The starting design is a 69-residue helical minibinder that sits against a minor tail protein, or possibly one domain of it.

Target sequence: MIDEIIQKLSDEIPRLKERVQGAVDFGKLVAGGQMPSSTFSAFVLPSGLSGRGVYSTTGAFTQEFEEAASIVLAIRSFDASGKQALDPMRELIMEVFRSLGGWAPSEDAPDVLRLLNGRLLSMQAGLLVYQLDFALTDQMRIAR

Starting binder: MTIEEYLKKYPSPESQELIKAAKEFLEDRKKGKAKKSQKKLKKILEKAVKRGKVSVRLLALLFVLLVNN

The two are predicted to dock like this:
């Protein structure tokens, strides 16, 4: 799921091309204490796995689950408040939603990604940071 | 939400260790001498990520903390 999201955003959103990274690269950026090098950056992180409905039959256990991913969007701006990045961020959020919303990341997936929520994480020091959460429902069938 | 508020709501040994290492790196960087504390932060963060012991929220809070200083 995560790698498929990274590739799709990089392919479909030109301002993010080659600027979509995963958890390891985000961890390296954090550990370096560094600004992203690009004006626009995205980081795709696994953010949860939640158990849902359970269906048991003789010889089989089936459980639905929700798999969630978080997209951390960062826009650098030249103003001290970060306010000049607000309109570009709104546009970027809509581009991400248009790209991922209703999309199945696997050919075999029975469900599509849906937006769960979005929130502003920071607006200061020439950087605007926003988080989008997406999820899909899947299931696992286990012979018993 | 601040780092302090996060730690009050979601205390864990991993979160405490990670926040402490990040604050040490930040202080040392302000003094111009952070090579050791950066390596320590990197090691602690890599361990926490491998073990699934760092949340997206904590990572994002640390990112904001370190880039704003």
């Amino acid at each position: 799921m995560i790698d498929e999201i990274i590739q799709k955003l990089s392919d479909e959103i030109p301002r993010l091309k080659e600027r979509v990274q995963g958890a390891v690269d985000f961890g390296k950026l954090v550990a370096g204490g560094q600004m992203p090098s690009s004006t626009f950056s995205a980081f795709v992180l696994p953010s949860g796995l939640s158990g849902r409905g359970v269906y048991s039959t003789t010889g089989a256990f089936t459980q639905e689950f929700e798999e969630a991913a978080s997209i951390v969007l960062a826009i650098r701006s030249f103003d001290a408040s970060g306010k000049q990045a607000l309109d570009p961020m709104r546009e970027l959020i809509m581009e991400v939603f248009r790209s991922l919303g209703g999309w199945a990341p696997s050919e075999d997936a029975p469900d599509v990604l849906r937006l769960l929520n979005g929130r502003l994480l920071s607006m200061q020091a020439g950087l605007l940071v926003y988080q989008l959460d997406f999820a899909l429902t899947d299931q696992m069938r286990i012979a018993r | 939400m601040t780092i302090e508020e996060y730690l009050k709501k979601y205390p864990s040994p991993e979160s405490q260790e990670l926040i402490k290492a990040a604050k040490e790196f930040l202080e040392d960087r302000k003094k111009g001498k952070a090579k050791k504390s950066q390596k320590k932060l990197k090691k602690i963060l890599e361990k926490a990520v491998k073990r699934g012991k760092v949340s997206v929220r904590l990572l994002a809070l640390l990112f904001v903390l370190l880039v704003n200083n």

All structures and binding effects here are computed rather than measured, so they may be mistaken.

The binder's helix 4 lays Phe63 among target Phe26, Leu29, Val30, Pro36, Leu127 and Val129. Its helix 3 rests on the target helix at Gly27, Val30 and Ala31, while its helix 2 reaches target Gly32 and Gly33. Each variant is compared with the incumbent, meaning the best design so far.

## Arg29Pro and Phe63Ser

When you put Arg29Pro and Phe63Ser into the binder, predicted affinity for the target falls sharply. Binder Arg29 hydrogen-bonds to the backbone of target Gly33 in the incumbent, and Phe63 fills the hydrophobic patch. The variant has no reliable modelled pose. Proline probably disturbs helix 2 and serine would leave the patch uncovered, so either could be responsible.

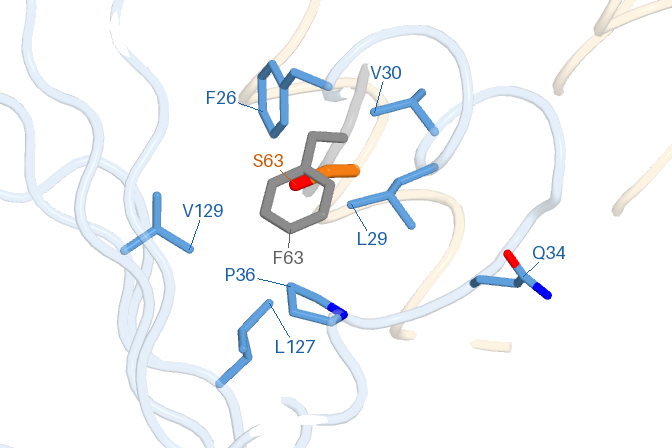
Phe63Ser near target Phe26, Val30 and Leu127, with the old side chain gray, the new one orange and target residues blue. Each close-up shows one of several predicted models, with close polar atoms joined by dashes; the text goes by what most predictions agree on, which may be fewer bonds.

## Leu59Phe and Leu62Trp

If the binder undergoes Leu59Phe and Leu62Trp, its complex with the target is expected to form far less readily. On helix 4, Leu59 lies against target Phe26, and Leu62 only grazes target Val30. With both enlarged, the binder cannot be placed with confidence, perhaps because the rings need more room than the target helix leaves.

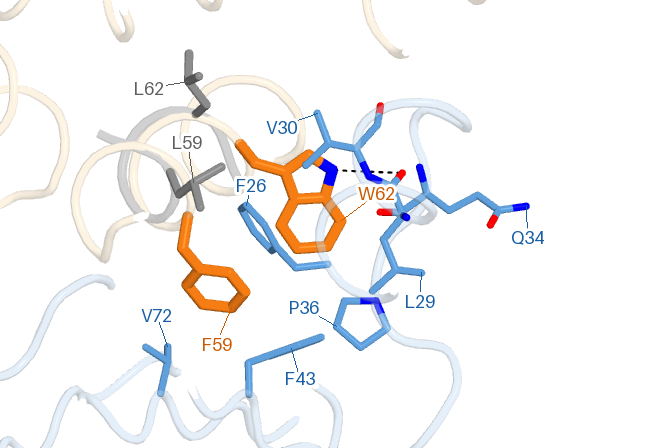
Leu59Phe and Leu62Trp beside target Phe26, Leu29 and Val30.

## Val56Pro and Leu59Lys

Bearing Val56Pro and Leu59Lys, the binder is predicted to bind much less strongly. Binder Val56 normally meets target Leu45, Ser47 and Ser70, while Leu59 covers target Phe26. No dependable pose emerges. Lysine would bring a charge to a nonpolar contact, and proline may alter the start of helix 4.

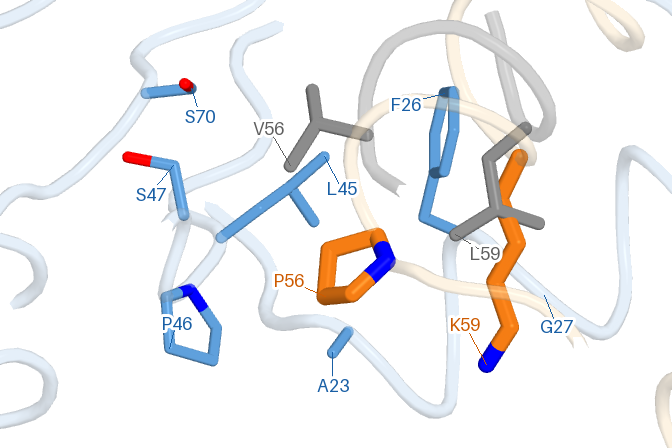
Val56Pro and Leu59Lys with target Phe26, Leu45 and Ser47.

## Val64Tyr

When you put Val64Tyr into the binder, computed affinity drops steeply. Val64, on helix 4, sits against Ser122 on a target strand. The variant's placement is uncertain, but a reasonable inference is that tyrosine's long, rigid ring does not fit between helix and strand.

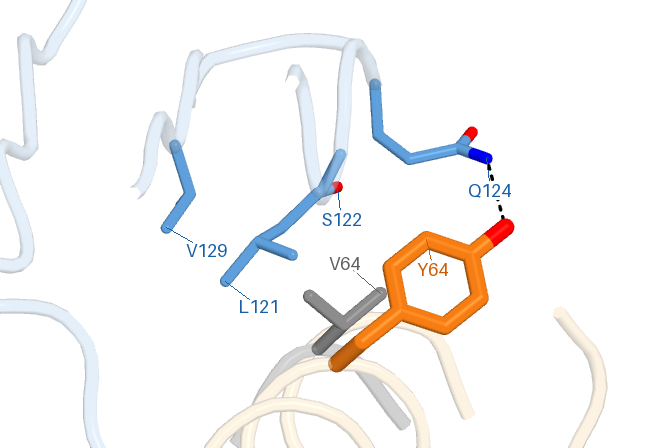
Val64Tyr facing target Leu121, Ser122, Gln124 and Val129.

## Val56Leu and Asn68Gln

If the binder undergoes Val56Leu and Asn68Gln, the complex is predicted to form less readily. These positions lie at opposite ends of helix 4, with Val56 against target Leu45, Ser47 and Ser70, and Asn68 against target Gln124. Both substitutions keep the chemistry and add length. That may crowd either end, though there is no trustworthy pose to check.

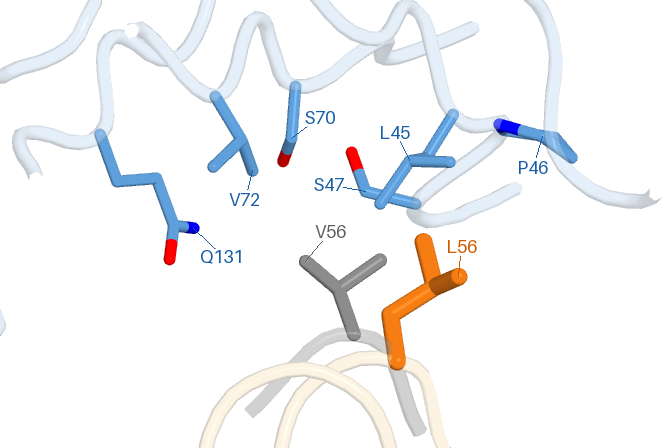
Val56Leu near target Leu45, Ser47 and Ser70.

## Lys42Val and Leu45Ser

Bearing Lys42Val and Leu45Ser, the binder is expected to bind less strongly. On helix 3, Lys42 leans on target Ala31, and the binder's Leu45 covers target Gly27, Val30 and Ala31. The new contacts are unresolved. Serine would remove nonpolar surface, and both replacements are poorer helix formers, which could add to the loss.

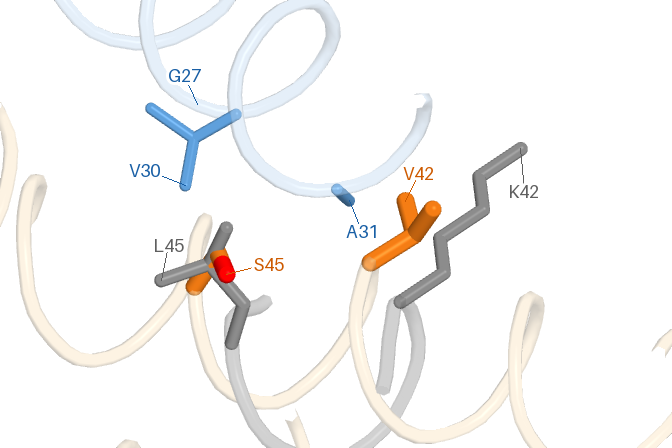
Lys42Val and Leu45Ser opposite target Gly27, Val30 and Ala31.

## Val56Ala and Ala60Val

When you put Val56Ala and Ala60Val into the binder, predicted affinity rises greatly. Ala56 keeps the contacts with target Leu45 and Ser47 but lets go of Ser70. A turn along helix 4, Val60 settles onto target Phe26 and Leu121, which alanine hardly reaches. Binder Gln38 also gains a hydrogen bond to the backbone of target Gly32, and binder Asn68 gains a backbone hydrogen bond to target Gln124.

Shifting bulk from position 56 to 60 plausibly seats the whole helix better, although neither substitution can be credited alone. Both carry forward in the new incumbent.

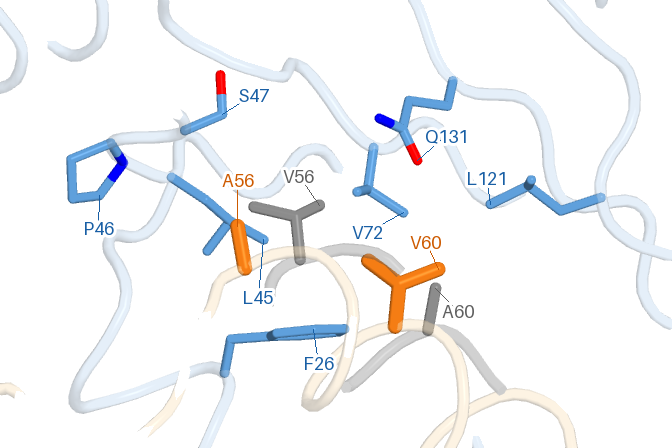
Val56Ala and Ala60Val with target Phe26, Leu45, Ser47 and Leu121.

## Gln38Trp and Phe63Met

If the binder undergoes Gln38Trp and Phe63Met, the modelled complex forms far less readily. No convincing arrangement is found for it. Tryptophan is unlikely to reproduce the bond from Gln38 to target Gly32, and flexible methionine may fill the patch around target Phe26 less well than a flat ring does.

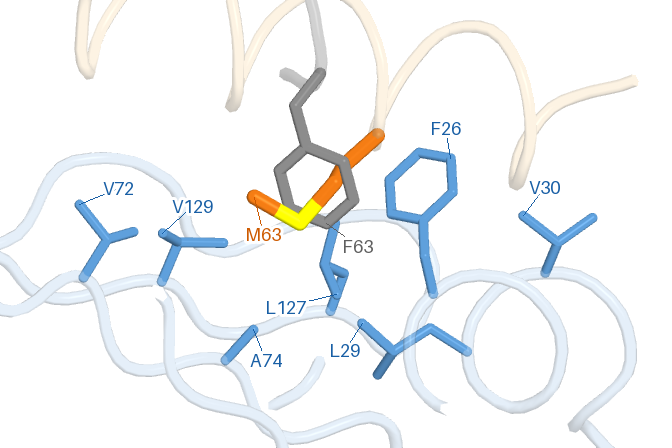
Phe63Met among target Phe26, Leu29, Val30, Leu127 and Val129.

## Gln38Leu

Bearing Gln38Leu, the binder is predicted to bind much less strongly. Leucine's side chain cannot hydrogen-bond to target Gly32 and finds no lasting contact of its own. Binder Phe25, Arg29 and Leu41 also lose their hold on target Gly32, Gly33 and Ala31, respectively. New contacts from binder Lys42 to target Gly32, and from binder Leu59 to target Gly27 and Val30, do not compensate. Glutamine seems to help align the binder at the end of the target helix, where backbone carbonyls are typically free to accept hydrogen bonds.

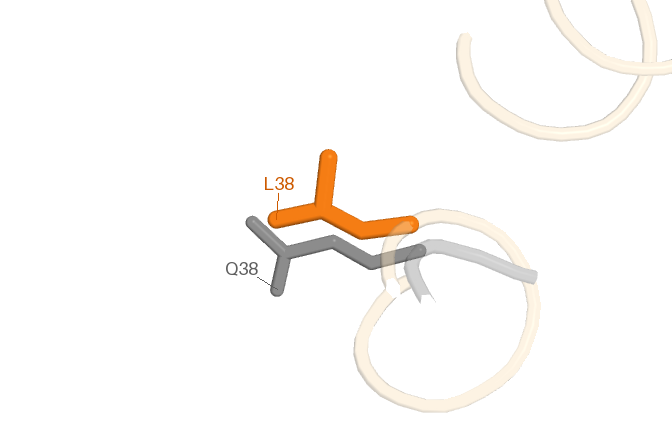
Gln38Leu, with the old binder laid onto the new pose and no target residue near enough to draw.

## Leu45Ala

When you put Leu45Ala into the binder, computed affinity falls a long way. Leucine spans target Gly27, Val30 and Ala31, whereas alanine reaches only Ala31. Binder Phe25, Arg29 and Lys42 lose contacts along target Ala31 to Gly33, while binder Leu59, Leu62 and Val64 pick up target Gly27, Val30 and Leu121, respectively. This suggests that the binder shifts toward helix 4 once helix 3 loses its support.

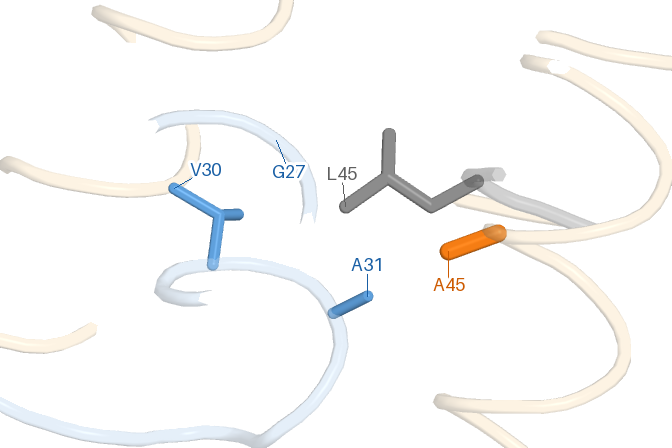
Leu45Ala over target Gly27, Val30 and Ala31.

## Ala56Leu and Asn68His

If the binder undergoes Ala56Leu and Asn68His, the complex is expected to form much less readily. In the incumbent, Ala56 fits against target Leu45 and Ser47, and Asn68 hydrogen-bonds to target Ser122 as well as Gln124. The variant has no well-defined pose. Leucine at 56 again accompanies a loss, which fits crowding, but both times position 68 changes too, and histidine may spoil its polar contacts.

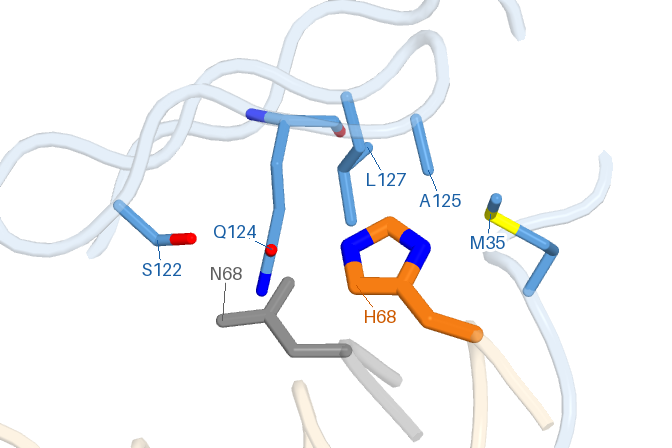
Asn68His near target Ser122, Gln124 and Ala125.

## Phe25Tyr and Leu45Ile

Bearing Phe25Tyr and Leu45Ile, the binder is predicted to bind far less strongly. On helix 2, Phe25 rests on target Gly32 and Gly33, which tyrosine only brushes. Binder Ile45 keeps leucine's contacts with target Gly27, Val30 and Ala31. The added hydroxyl or the altered branching could matter, but the contacts do not explain so large a loss.

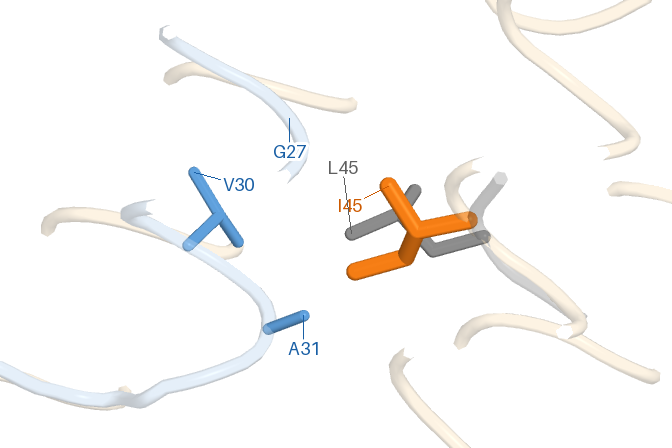
Leu45Ile against target Gly27, Val30 and Ala31.

## Gln38Glu and Ala56Arg

When you put Gln38Glu and Ala56Arg into the binder, modelled affinity falls heavily. With no credible pose, the explanation rests on chemistry. Glutamate cannot donate glutamine's hydrogen bond to the backbone of target Gly32, and arginine is probably too large for alanine's place beside target Leu45 and Ser47.

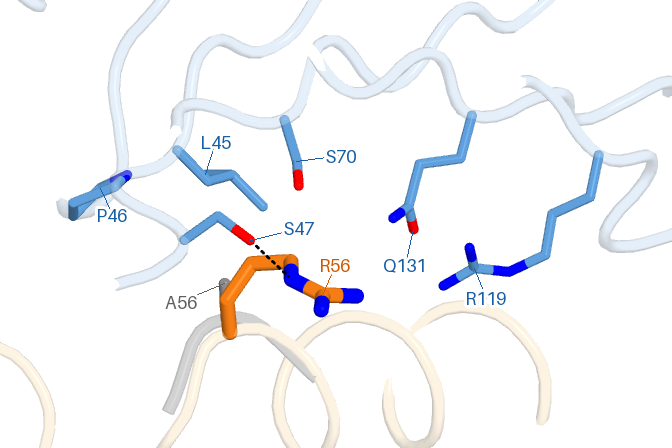
Ala56Arg with target Leu45, Ser47, Ser70 and Arg119.

## Leu41Phe

If the binder undergoes Leu41Phe, the complex is predicted to form more readily. From helix 3, leucine contacts target Ala31, while phenylalanine covers Val30 as well. Binder Val67 also picks up target Met35. Binder Gln38 loses its bond to target Gly32, so that particular bond is apparently dispensable here, perhaps offset by the broader nonpolar contact. Phe41 joins the incumbent.

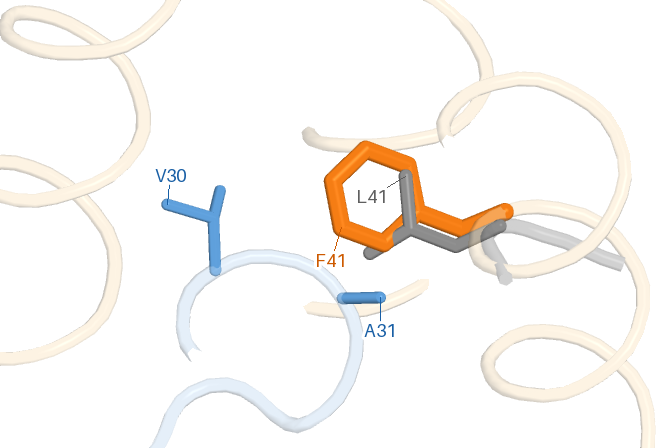
Leu41Phe beside target Val30 and Ala31.

## Val67Ala

Bearing Val67Ala, the binder is expected to bind less strongly. Near the end of helix 4, Val67 nestles against target Met35 and Leu127, and alanine scarcely reaches either. Lost hydrophobic packing between the target's loop and strand is the likely cost.

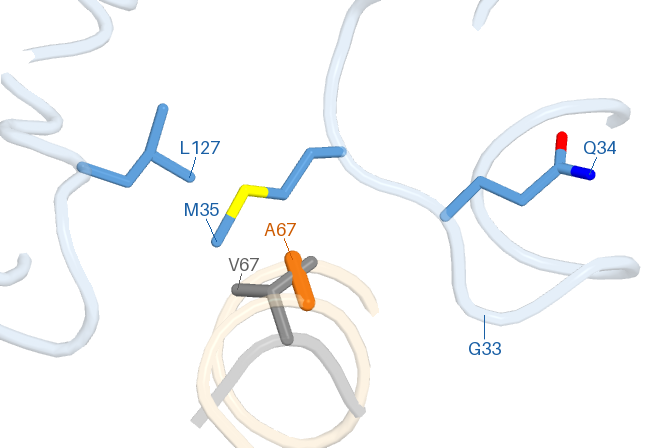
Val67Ala next to target Met35 and Leu127.

## Val49Met and Val64Ile

When you put Val49Met and Val64Ile into the binder, predicted affinity rises. On helix 3, position 49 trades contact with target Val24 for Gly27. Binder Val64 only skims target Leu121 and Ser122 in the incumbent, whereas isoleucine packs against Ser122 and Val129. A modest aliphatic extension may fit where tyrosine does not, though the gain could come from either substitution. Both are kept.

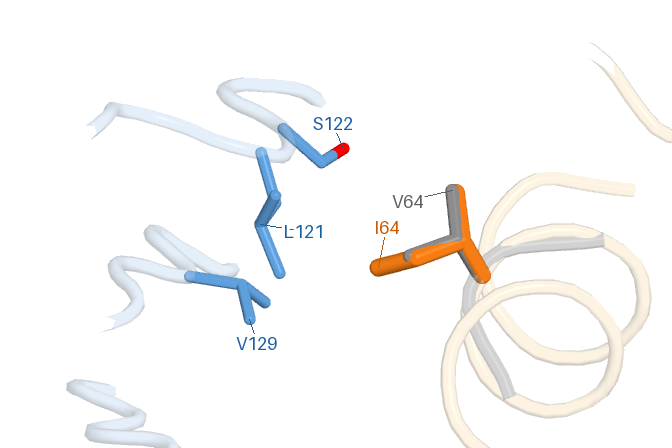
Val64Ile facing target Leu121, Ser122 and Val129.

## Leu59Arg

If the binder undergoes Leu59Arg, the modelled complex forms less readily. Leu59 contacts target Phe26 and Val30, and arginine retains only Phe26. Binder Leu66 also loses target Val30, although binder Phe63 gains target Leu127. Arginine's aliphatic stem may partly stand in for leucine, while its charged tip is a poor match for this nonpolar surface.

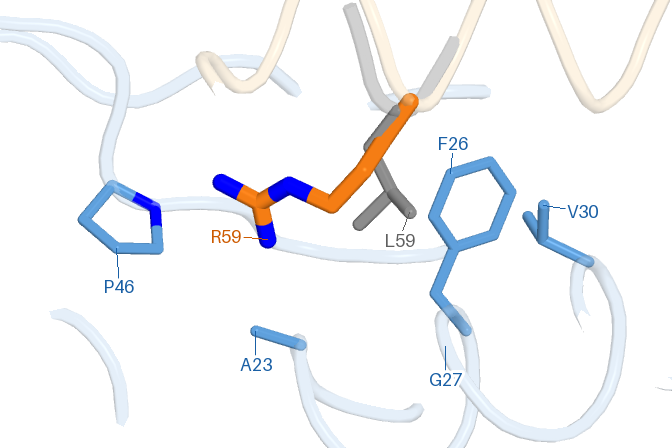
Leu59Arg near target Phe26, Gly27 and Val30.

## What the target wants

The best design overall carries Leu41Phe, Val49Met, Val56Ala, Ala60Val and Val64Ile. Its interface is confidently modelled, and its predicted binding is far better than that of the starting design.

Final binder: MTIEEYLKKYPSPESQELIKAAKEFLEDRKKGKAKKSQKKFKKILEKAMKRGKVSARLLVLLFILLVNN

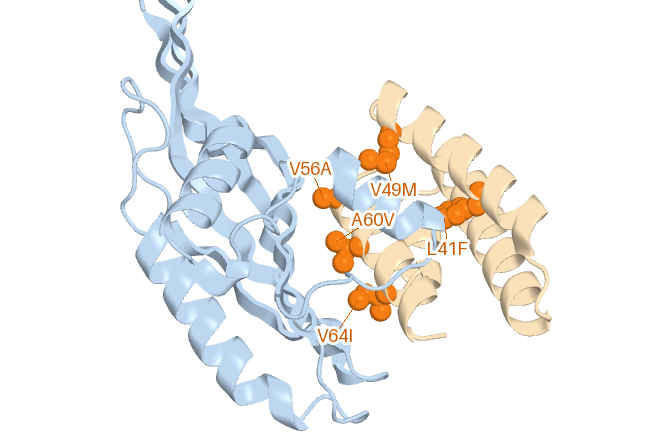
The final complex, with the target pale blue, the binder pale orange and side chains that differ from the start as orange spheres.

The predictions favor close hydrophobic cover of the target helix from Phe26 to Ala31. On the binder, that means phenylalanine at 41 and leucine at 45 and 59, along with valine at 67 for target Met35 and Leu127. Single substitutions support each of these choices. Binder Phe63 occupies the middle of the patch, though it is only ever replaced alongside another residue. Paired substitutions also favor a small Ala56 with Val60, and Met49 with Ile64.

Around the edge, the predictions favor keeping the binder's hydrogen-bonding side chains. In the final model, Gln38 bonds to the backbone of target Ala31, Arg29 to the backbone of target Gly33, and Asn68 to target Ser122, while binder Phe25 covers target Gly32 and Gly33.

The clearest things to avoid in the binder are alanine at 45 or 67, leucine at 38, tyrosine at 64 and a positive charge at 59. Larger residues at 56, replacements for Phe63 or Asn68, and proline in the contacting helices also look unfavorable, though that evidence comes only from paired changes.